Shaping a minibinder against Snurportin-1

A tyrosine stands out from a helix near the start of our target, offering a broad ring to lean on and a hydroxyl for hydrogen bonding. The target is Snurportin-1 from teleost fish, and our binder is a helical protein of 83 residues. Every structure and every effect on binding here comes from a predictive model, with no laboratory test behind it.

The target sequence: MAFPAQDPYVLKASCKTYYETIRKTYRMNQEDNLQKKEDMIAARRRQRRRRLIKSRANVLQTEEERAIWTTVTVDMVSDEEDAILDGKPVWIVRPPERSTELSELCGVLQKRLDANQKYVLTHHARVGAERIDH

The starting binder: SMEELMEEIEEVLKEGKGKMTVEEIKEKIYDVLDEHGIFYSEMVMKFITALVLLYQNGLEEETKMAKEDLREAIEKENEILSQ

This is the structural model for those sequences.
Amino acid sequence: MAFPAQDPYVLKASCKTYYETIRKTYRMNQEDNLQKKEDMIAARRRQRRRRLIKSRANVLQTEEERAIWTTVTVDMVSDEEDAILDGKPVWIVRPPERSTELSELCGVLQKRLDANQKYVLTHHARVGAERIDH
Amino acid sequence: SMEELMEEIEEVLKEGKGKMTVEEIKEKIYDVLDEHGIFYSEMVMKFITALVLLYQNGLEEETKMAKEDLREAIEKENEILSQ
């Protein structure tokens, strides 16, 4: 439920104040960014995993696949780490330990994503398998 | 590119005005950032919230300023991560 100000002037003033507060906080905090680089790298790694869960959810096709995917957490999908291969930016795929069934599903879903031209144009080529075994 | 990213964010703002909640618009903007492979911290998320609120309420000058702040924050964070 929204809590709109009944007076548009009050609403606009509130939005302006909110923005000014955030801007002030941002300027005060800029000097700390460098010391938090390692934290930012870890956060990006987790964000990439969350994104991967969401992307793969969009290409599920069967009820069996959906049932499996409802149990997936951020710790069950692969990290994607920046690297350069033959002068090109790529992602090194680092899968976590997980069931063979889940690893196979991840591979199938990734193949579906890789067949999508919009997805391919906005993602680095992946190097490495979704399966650890063998 | 950054220009393409900011244009897509603007299109989400236009599409959502008068049709979508603040949270729905924010989620679409996050989807745009995710599609571009852009990391966004809590600070970037706060600027996105501010941008959506300013845009919906017709605060044109502040909207322009917030877009520049959002662009700067994204560029700075992702530059640090690329080092």

That tyrosine is the target's Tyr19, and the binder's third and fourth helices gather around it. The binder's second helix and the loop after it face the target's Gln47, Arg51 and Lys54, while its tail lies against the target's Met40. Each candidate makes a swap or two in the best binder so far, which we call the incumbent.

Candidate 1. We begin with phenylalanine in place of Glu72, a fourth-helix residue that forms a salt bridge with the target's Arg27 and a hydrogen bond with its Gln30. On this swap, predicted binding is essentially unaffected. The ring settles against the target's Tyr26, so aromatic packing may make up for the lost polar contacts.

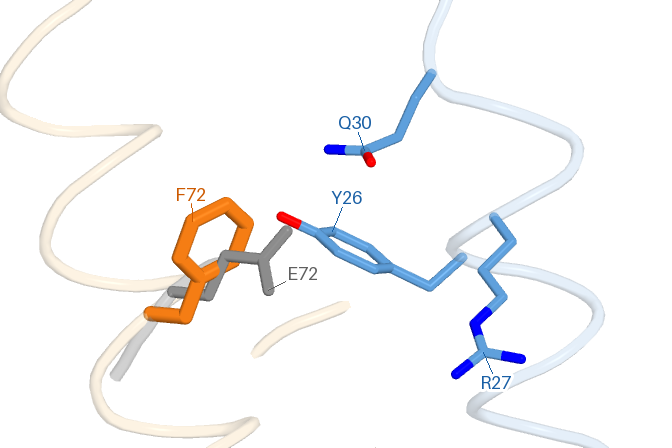
Phenylalanine in place of Glu72 near the target's Tyr26, Arg27 and Gln30, with the old side chain gray, the new one orange and target residues blue. Dashes in these pictures mark polar contacts in a single prediction; the text follows the consensus of the predictions, so the two can differ.

Candidate 2. Next is tyrosine in place of Phe47, which sits in the third helix among the target's Tyr19, Ile22, Arg23 and Tyr26. Against the target, this makes for about the same binder in the prediction. The new ring keeps the same neighbours, and its hydroxyl seems to be tolerated without adding anything.

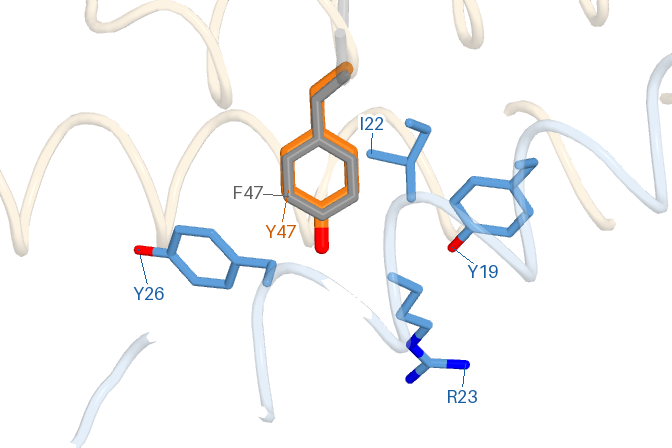
Tyrosine in place of Phe47, with the target's Tyr19, Ile22, Arg23 and Tyr26.

Candidate 3. Here we have arginine in place of Ile38, whose loop backbone bonds to the target's Gln47, and aspartate in place of Glu77, which rests on the target's Met40. Following these swaps, modelled binding is little altered. Both contacts survive. The binder gains salt bridges to the target's Arg50 but loses its link to Lys118 there, and the binder's Tyr40 lets go of the target's Gln47. The gains and losses may cancel.

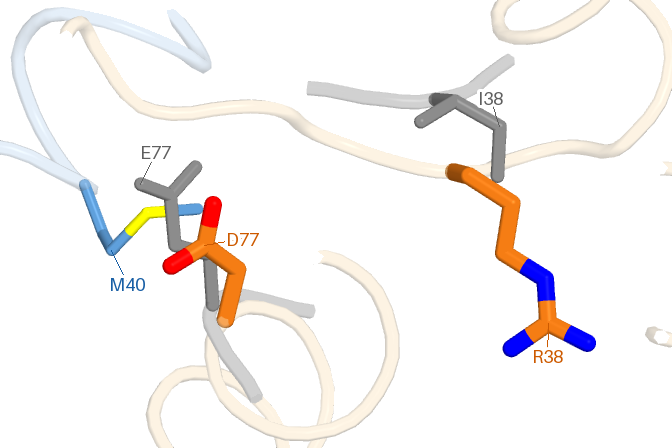
Arginine in place of Ile38 and aspartate in place of Glu77, with the target's Met40.

Candidate 4. Now take glutamine in place of Glu35, the second-helix partner of the target's Lys118, with aspartate in place of Ile80, which leans on the target's Lys37. Per the model, the pair probably impairs recognition of the target. The binder shifts, bringing Gln35 to the target's Leu121, Thr122 and His124, while Asp80 finds no stable partner. Polar links to the target's Gln47, Arg51 and Lys54 disappear. Either the lost charge or the lost hydrophobic side chain could be responsible, so the incumbent stays.

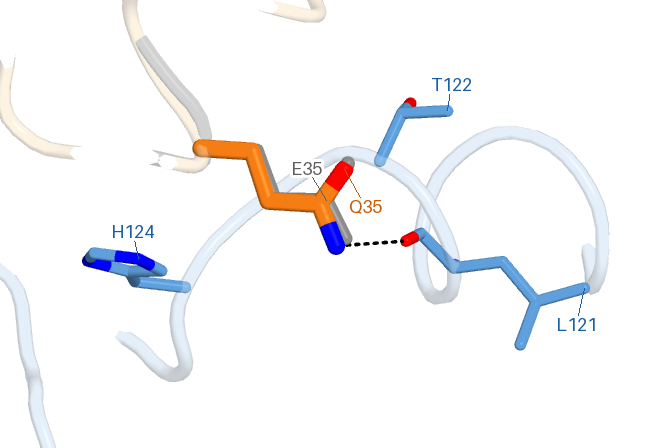
Glutamine in place of Glu35, with the old binder laid onto the new pose beside the target's Leu121, Thr122 and His124.

Candidate 5. We try methionine in place of Phe47, the ring among the target's Tyr19, Ile22, Arg23 and Tyr26. As for binding, the prediction hardly moves. Methionine keeps only the target's Ile22 and Tyr26. Together with the tyrosine result, this suggests that a sizeable, largely nonpolar side chain is enough here.

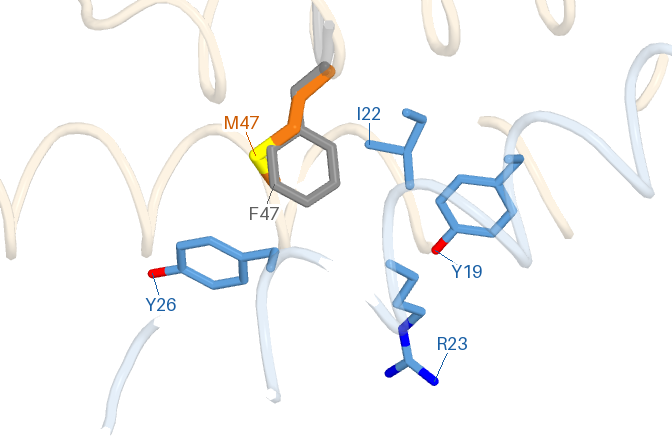
Methionine in place of Phe47, with the target's Tyr19, Ile22, Arg23 and Tyr26.

Candidate 6. This one has phenylalanine in place of Glu62, a fourth-helix residue that touches the target's Tyr19 and forms a salt bridge with its Lys16. The swap makes for a binder of similar predicted strength. The ring lies against the target's Lys16, Tyr19 and Glu20, perhaps replacing the charge pair with packing.

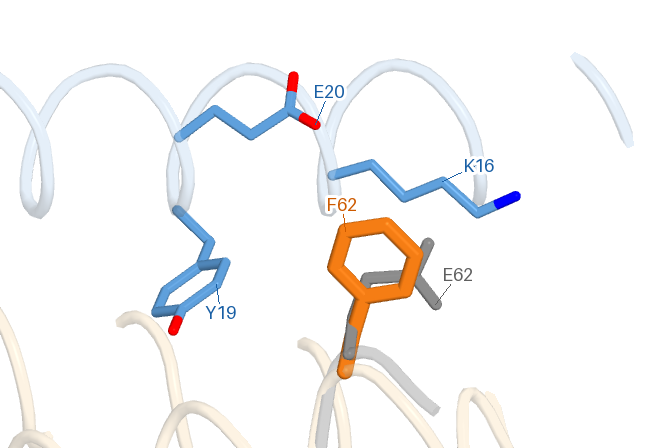
Phenylalanine in place of Glu62, with the target's Lys16, Tyr19 and Glu20.

Candidate 7. Consider glutamine in place of Lys46, which reaches from the third helix to the target's Ile22. Following the swap, computed binding is much as before. Glutamine touches the same residue, so the contact presumably depends on the side chain's carbons more than its charge.

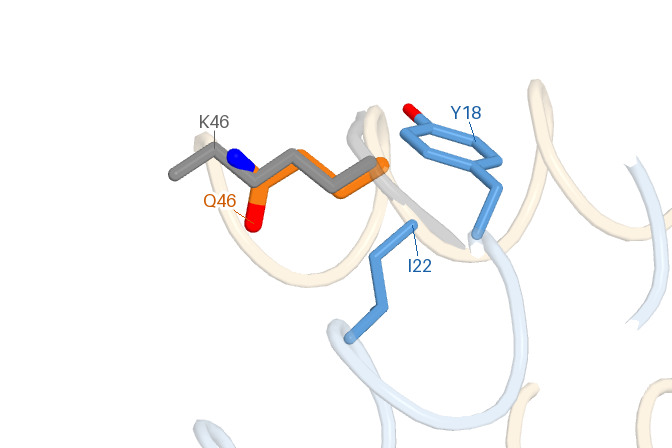
Glutamine in place of Lys46, with the target's Tyr18 and Ile22.

Candidate 8. Then comes alanine in place of Met65, a fourth-helix residue that touches the target's Tyr19 and hydrogen bonds to it through the backbone. Per the model, this probably leaves recognition intact. Alanine keeps both interactions, and the binder's Asp69 now also presses on that tyrosine. The long methionine side chain appears dispensable.

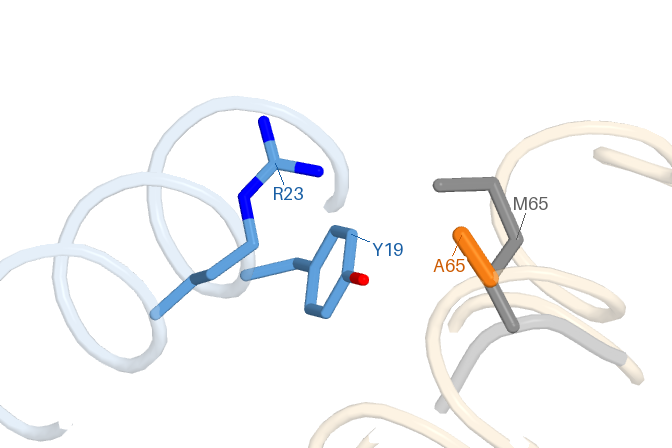
Alanine in place of Met65, with the target's Tyr19 and Arg23.

Candidate 9. Next door, we have proline in place of Ala66, which also touches the target's Tyr19 and bonds to it through the backbone. On this swap, expected binding is about level. Proline, which has no amide hydrogen, keeps the packing but loses the bond, and the binder's Leu54 and Ala66's neighbour Met65 lose touch with the tyrosine. The contacts do not explain why this costs so little.

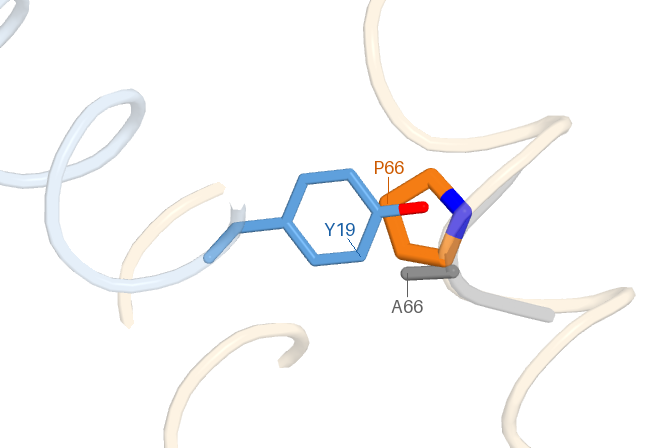
Proline in place of Ala66, with the target's Tyr19.

Candidate 10. We move to phenylalanine in place of Gly37, in the loop after the second helix, where the glycine only grazes the target's Arg51. Against the target, this makes for a better binder in the prediction. The ring reaches the target's Trp91, Thr122, His123 and His124. It probably fills a space that glycine leaves empty, among aromatic side chains well suited to receive it. This becomes the incumbent, and Phe37 is carried forward.

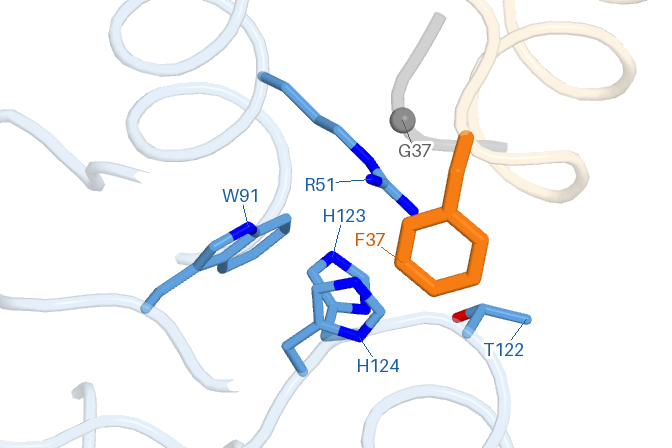
Phenylalanine in place of Gly37, with the target's Arg51, Trp91, Thr122, His123 and His124.

Candidate 11. In the same loop, take tyrosine in place of Phe39, which lies on the target's Met40, Ala43 and Arg44. Following the swap, predicted binding is reduced. The ring trades the target's Ala43 for its Gln47, and the binder's Ile80 comes away from the target's Met40. The hydroxyl may be awkward to accommodate here, nudging the ring off its seat. We keep Phe39.

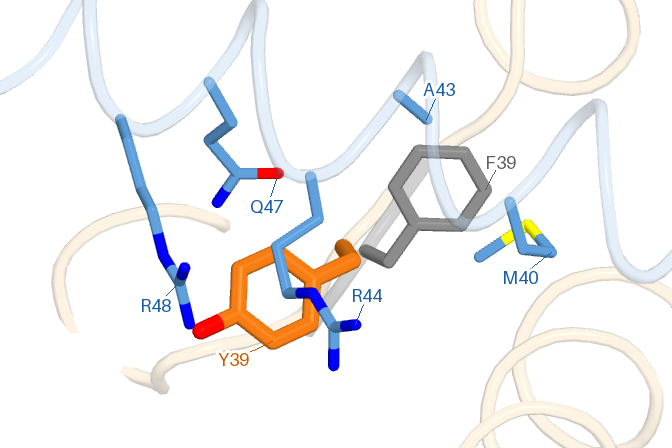
Tyrosine in place of Phe39, with the target's Met40, Ala43, Arg44, Gln47 and Arg48.

Candidate 12. Now comes tyrosine in place of Phe37, the ring against the target's Trp91, Thr122, His123 and His124. Per the model, this probably impairs recognition. Tyrosine hydrogen bonds to the target's His123 and touches its Arg51, but loses its His124; distant salt bridges to the target's Arg27 also go. The new bond apparently does not repay the altered fit, and Phe37 stays.

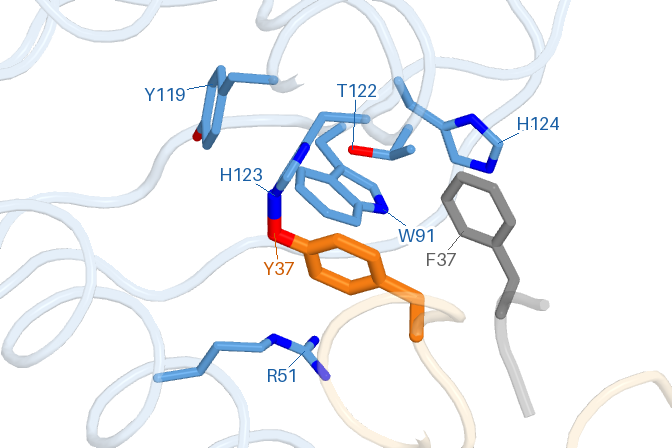
Tyrosine in place of Phe37, with the target's Arg51, Trp91, Thr122, His123 and His124.

Candidate 13. We try histidine in place of Lys46, the neighbour of the target's Ile22. As for binding, the model sees no real change. Histidine keeps that contact and adds a hydrogen bond to the target's Tyr18. Such a bond may be worth little more than the bonds to water it replaces.

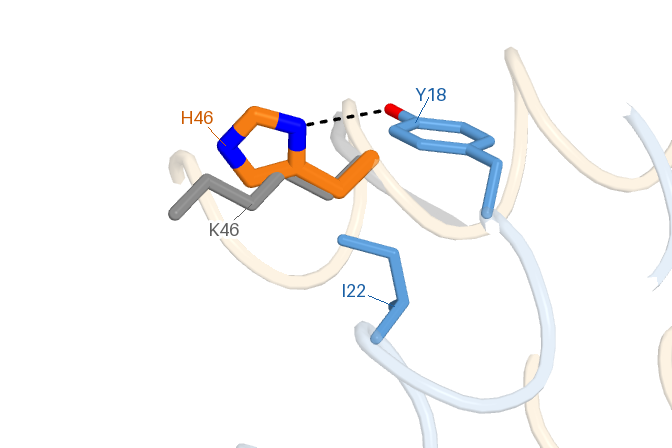
Histidine in place of Lys46, with the target's Tyr18 and Ile22.

Candidate 14. Near the tail, we have methionine in place of Ile80, which in the incumbent touches the target's Lys37 and Met40. This makes for a practically unchanged binder, as computed. Methionine keeps both and extends to the target's Asp32 and Lys36. Those charged residues probably offer little reward to a hydrophobic side chain.

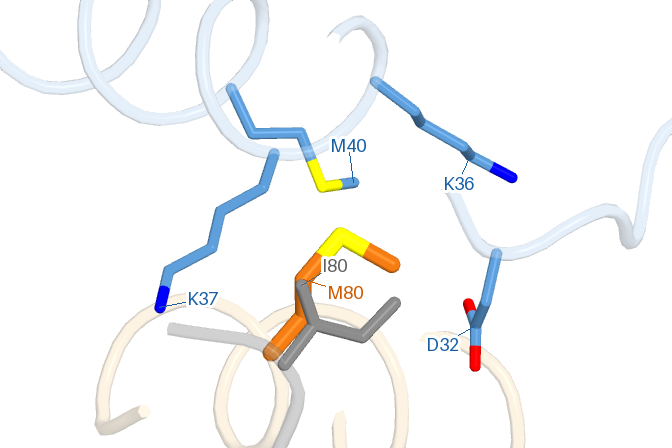
Methionine in place of Ile80, with the target's Asp32, Lys36, Lys37 and Met40.

Candidate 15. Back in the second helix, consider serine in place of Asp34, which touches the target's Arg51 and bonds to it through the backbone. Following the swap, modelled binding is enhanced. Serine still rests on that arginine, and the binder's Phe39 gains the target's Gln47, though salt bridges to the target's Arg27 are lost. A smaller residue may let the adjoining loop settle, but the contacts give no clear explanation. Ser34 joins Phe37 in the new incumbent.

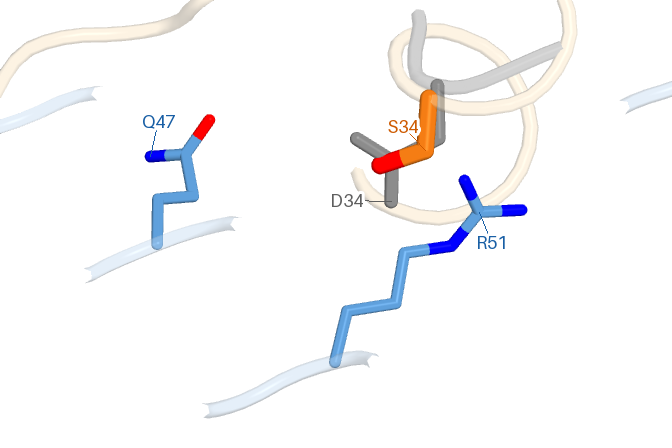
Serine in place of Asp34, with the target's Gln47 and Arg51.

Candidate 16. Here is aspartate in place of Glu35, which pairs with the target's Lys118 and touches its Thr122, together with phenylalanine in place of Glu72, by now only brushing the target's Tyr26. Per the model, the pair probably enhances recognition. Asp35 keeps the threonine contact and moves its salt bridge to the target's Arg51, while Phe72 lies on the target's Tyr26. The shorter acid and the added ring could each help. Phe72 alone was neutral, but in a different background, so we cannot divide the credit. Both are carried forward.

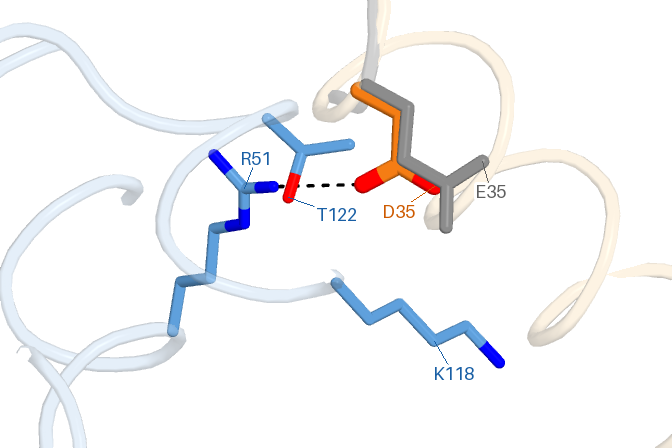
Aspartate in place of Glu35, with the target's Arg51, Lys118 and Thr122.

Candidate 17. In the fourth helix, take valine in place of Glu77, which touches the target's Met40, and valine in place of Leu81, which touches its Met40 and Ile41. On these swaps, predicted binding suffers badly. Val77 scarcely reaches the methionine, and Val81 keeps it but trades the target's Ile41 for its Arg44. Farther off, the binder's Phe37 loses the target's His124. Valine is short and a poor helix former, so either swap could loosen this end. The incumbent stands.

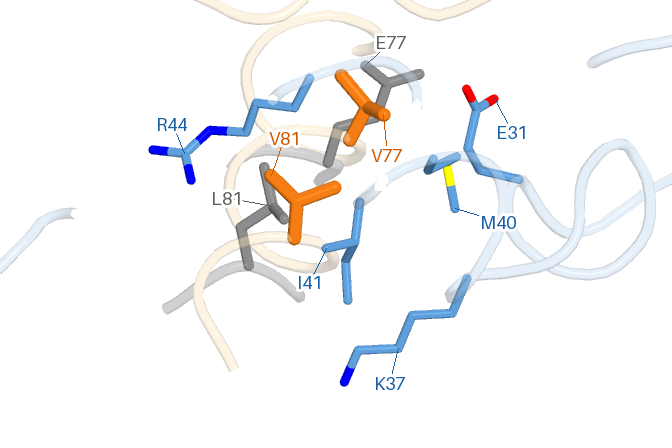
Valine in place of both Leu81 and Glu77, with the target's Lys37, Met40, Ile41 and Arg44.

Candidate 18. We try arginine in place of Leu81, again the residue on the target's Met40 and Ile41. Against the target, this makes for a far worse binder in the prediction. Arginine holds no lasting contact, and the binder's Ser34 and Asp35 both let go of the target's Arg51. A positive charge probably suits neither this hydrophobic spot nor the basic residues around it. This lone swap points to the leucine as an anchor, and we keep it.

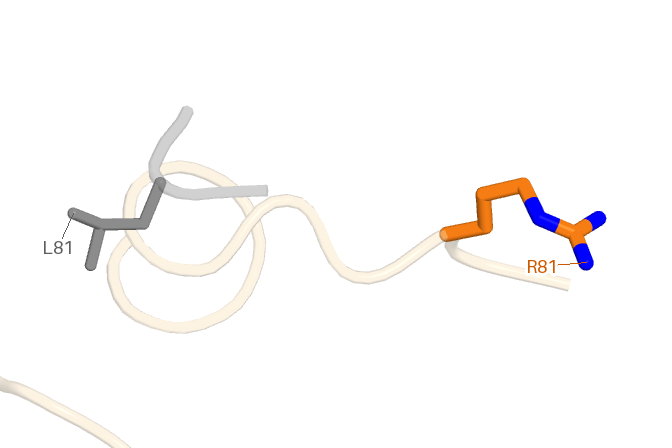
Arginine in place of Leu81, with the old binder laid onto the new pose and no target residue close enough to draw.

The best design overall is candidate 16, carrying Ser34, Asp35, Phe37 and Phe72. Its interface is modelled with confidence, and it is predicted to bind far better than the starting design.

Its sequence: SMEELMEEIEEVLKEGKGKMTVEEIKEKIYDVLSDHFIFYSEMVMKFITALVLLYQNGLEEETKMAKEDLRFAIEKENEILSQ

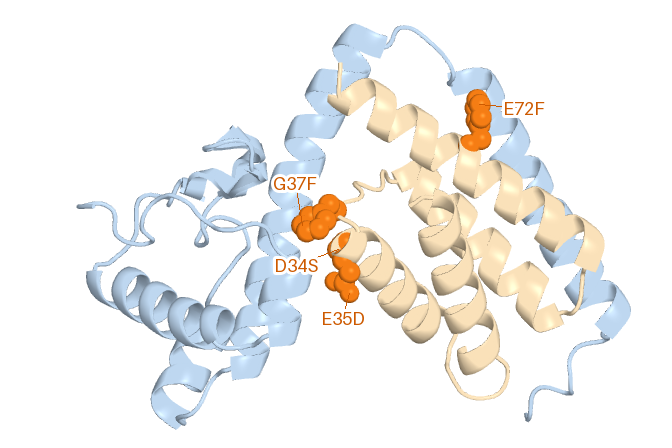
The final complex, with the target pale blue, the binder pale orange and the side chains that differ from the start as orange spheres.

So what does this target want? The predictions favor phenylalanine at binder position 37, against the target's Trp91, Thr122, His123 and His124, and at 39, against its Met40, Ala43 and Arg44. They favor leucine at 81, covering the target's Met40 and Ile41. Beside the target's Arg51, they favor serine at binder position 34 and aspartate at 35, the latter supported only in company with phenylalanine at 72.

The face around the target's Tyr19, Ile22 and Tyr26 provides broad contact but is forgiving in the model. Binder position 47 accepts an aromatic residue or methionine, 46 accepts several polar side chains, and 62, 65 and 66 each tolerate a very different residue. Position 80 takes isoleucine or methionine equally well.

The predictions argue against tyrosine at binder position 37 or 39, and strongly against arginine at 81 or valines at 77 and 81 together. They also disfavor glutamine at 35 combined with aspartate at 80. On this surface, they favor a well-seated hydrophobic side chain over an extra hydrogen bond.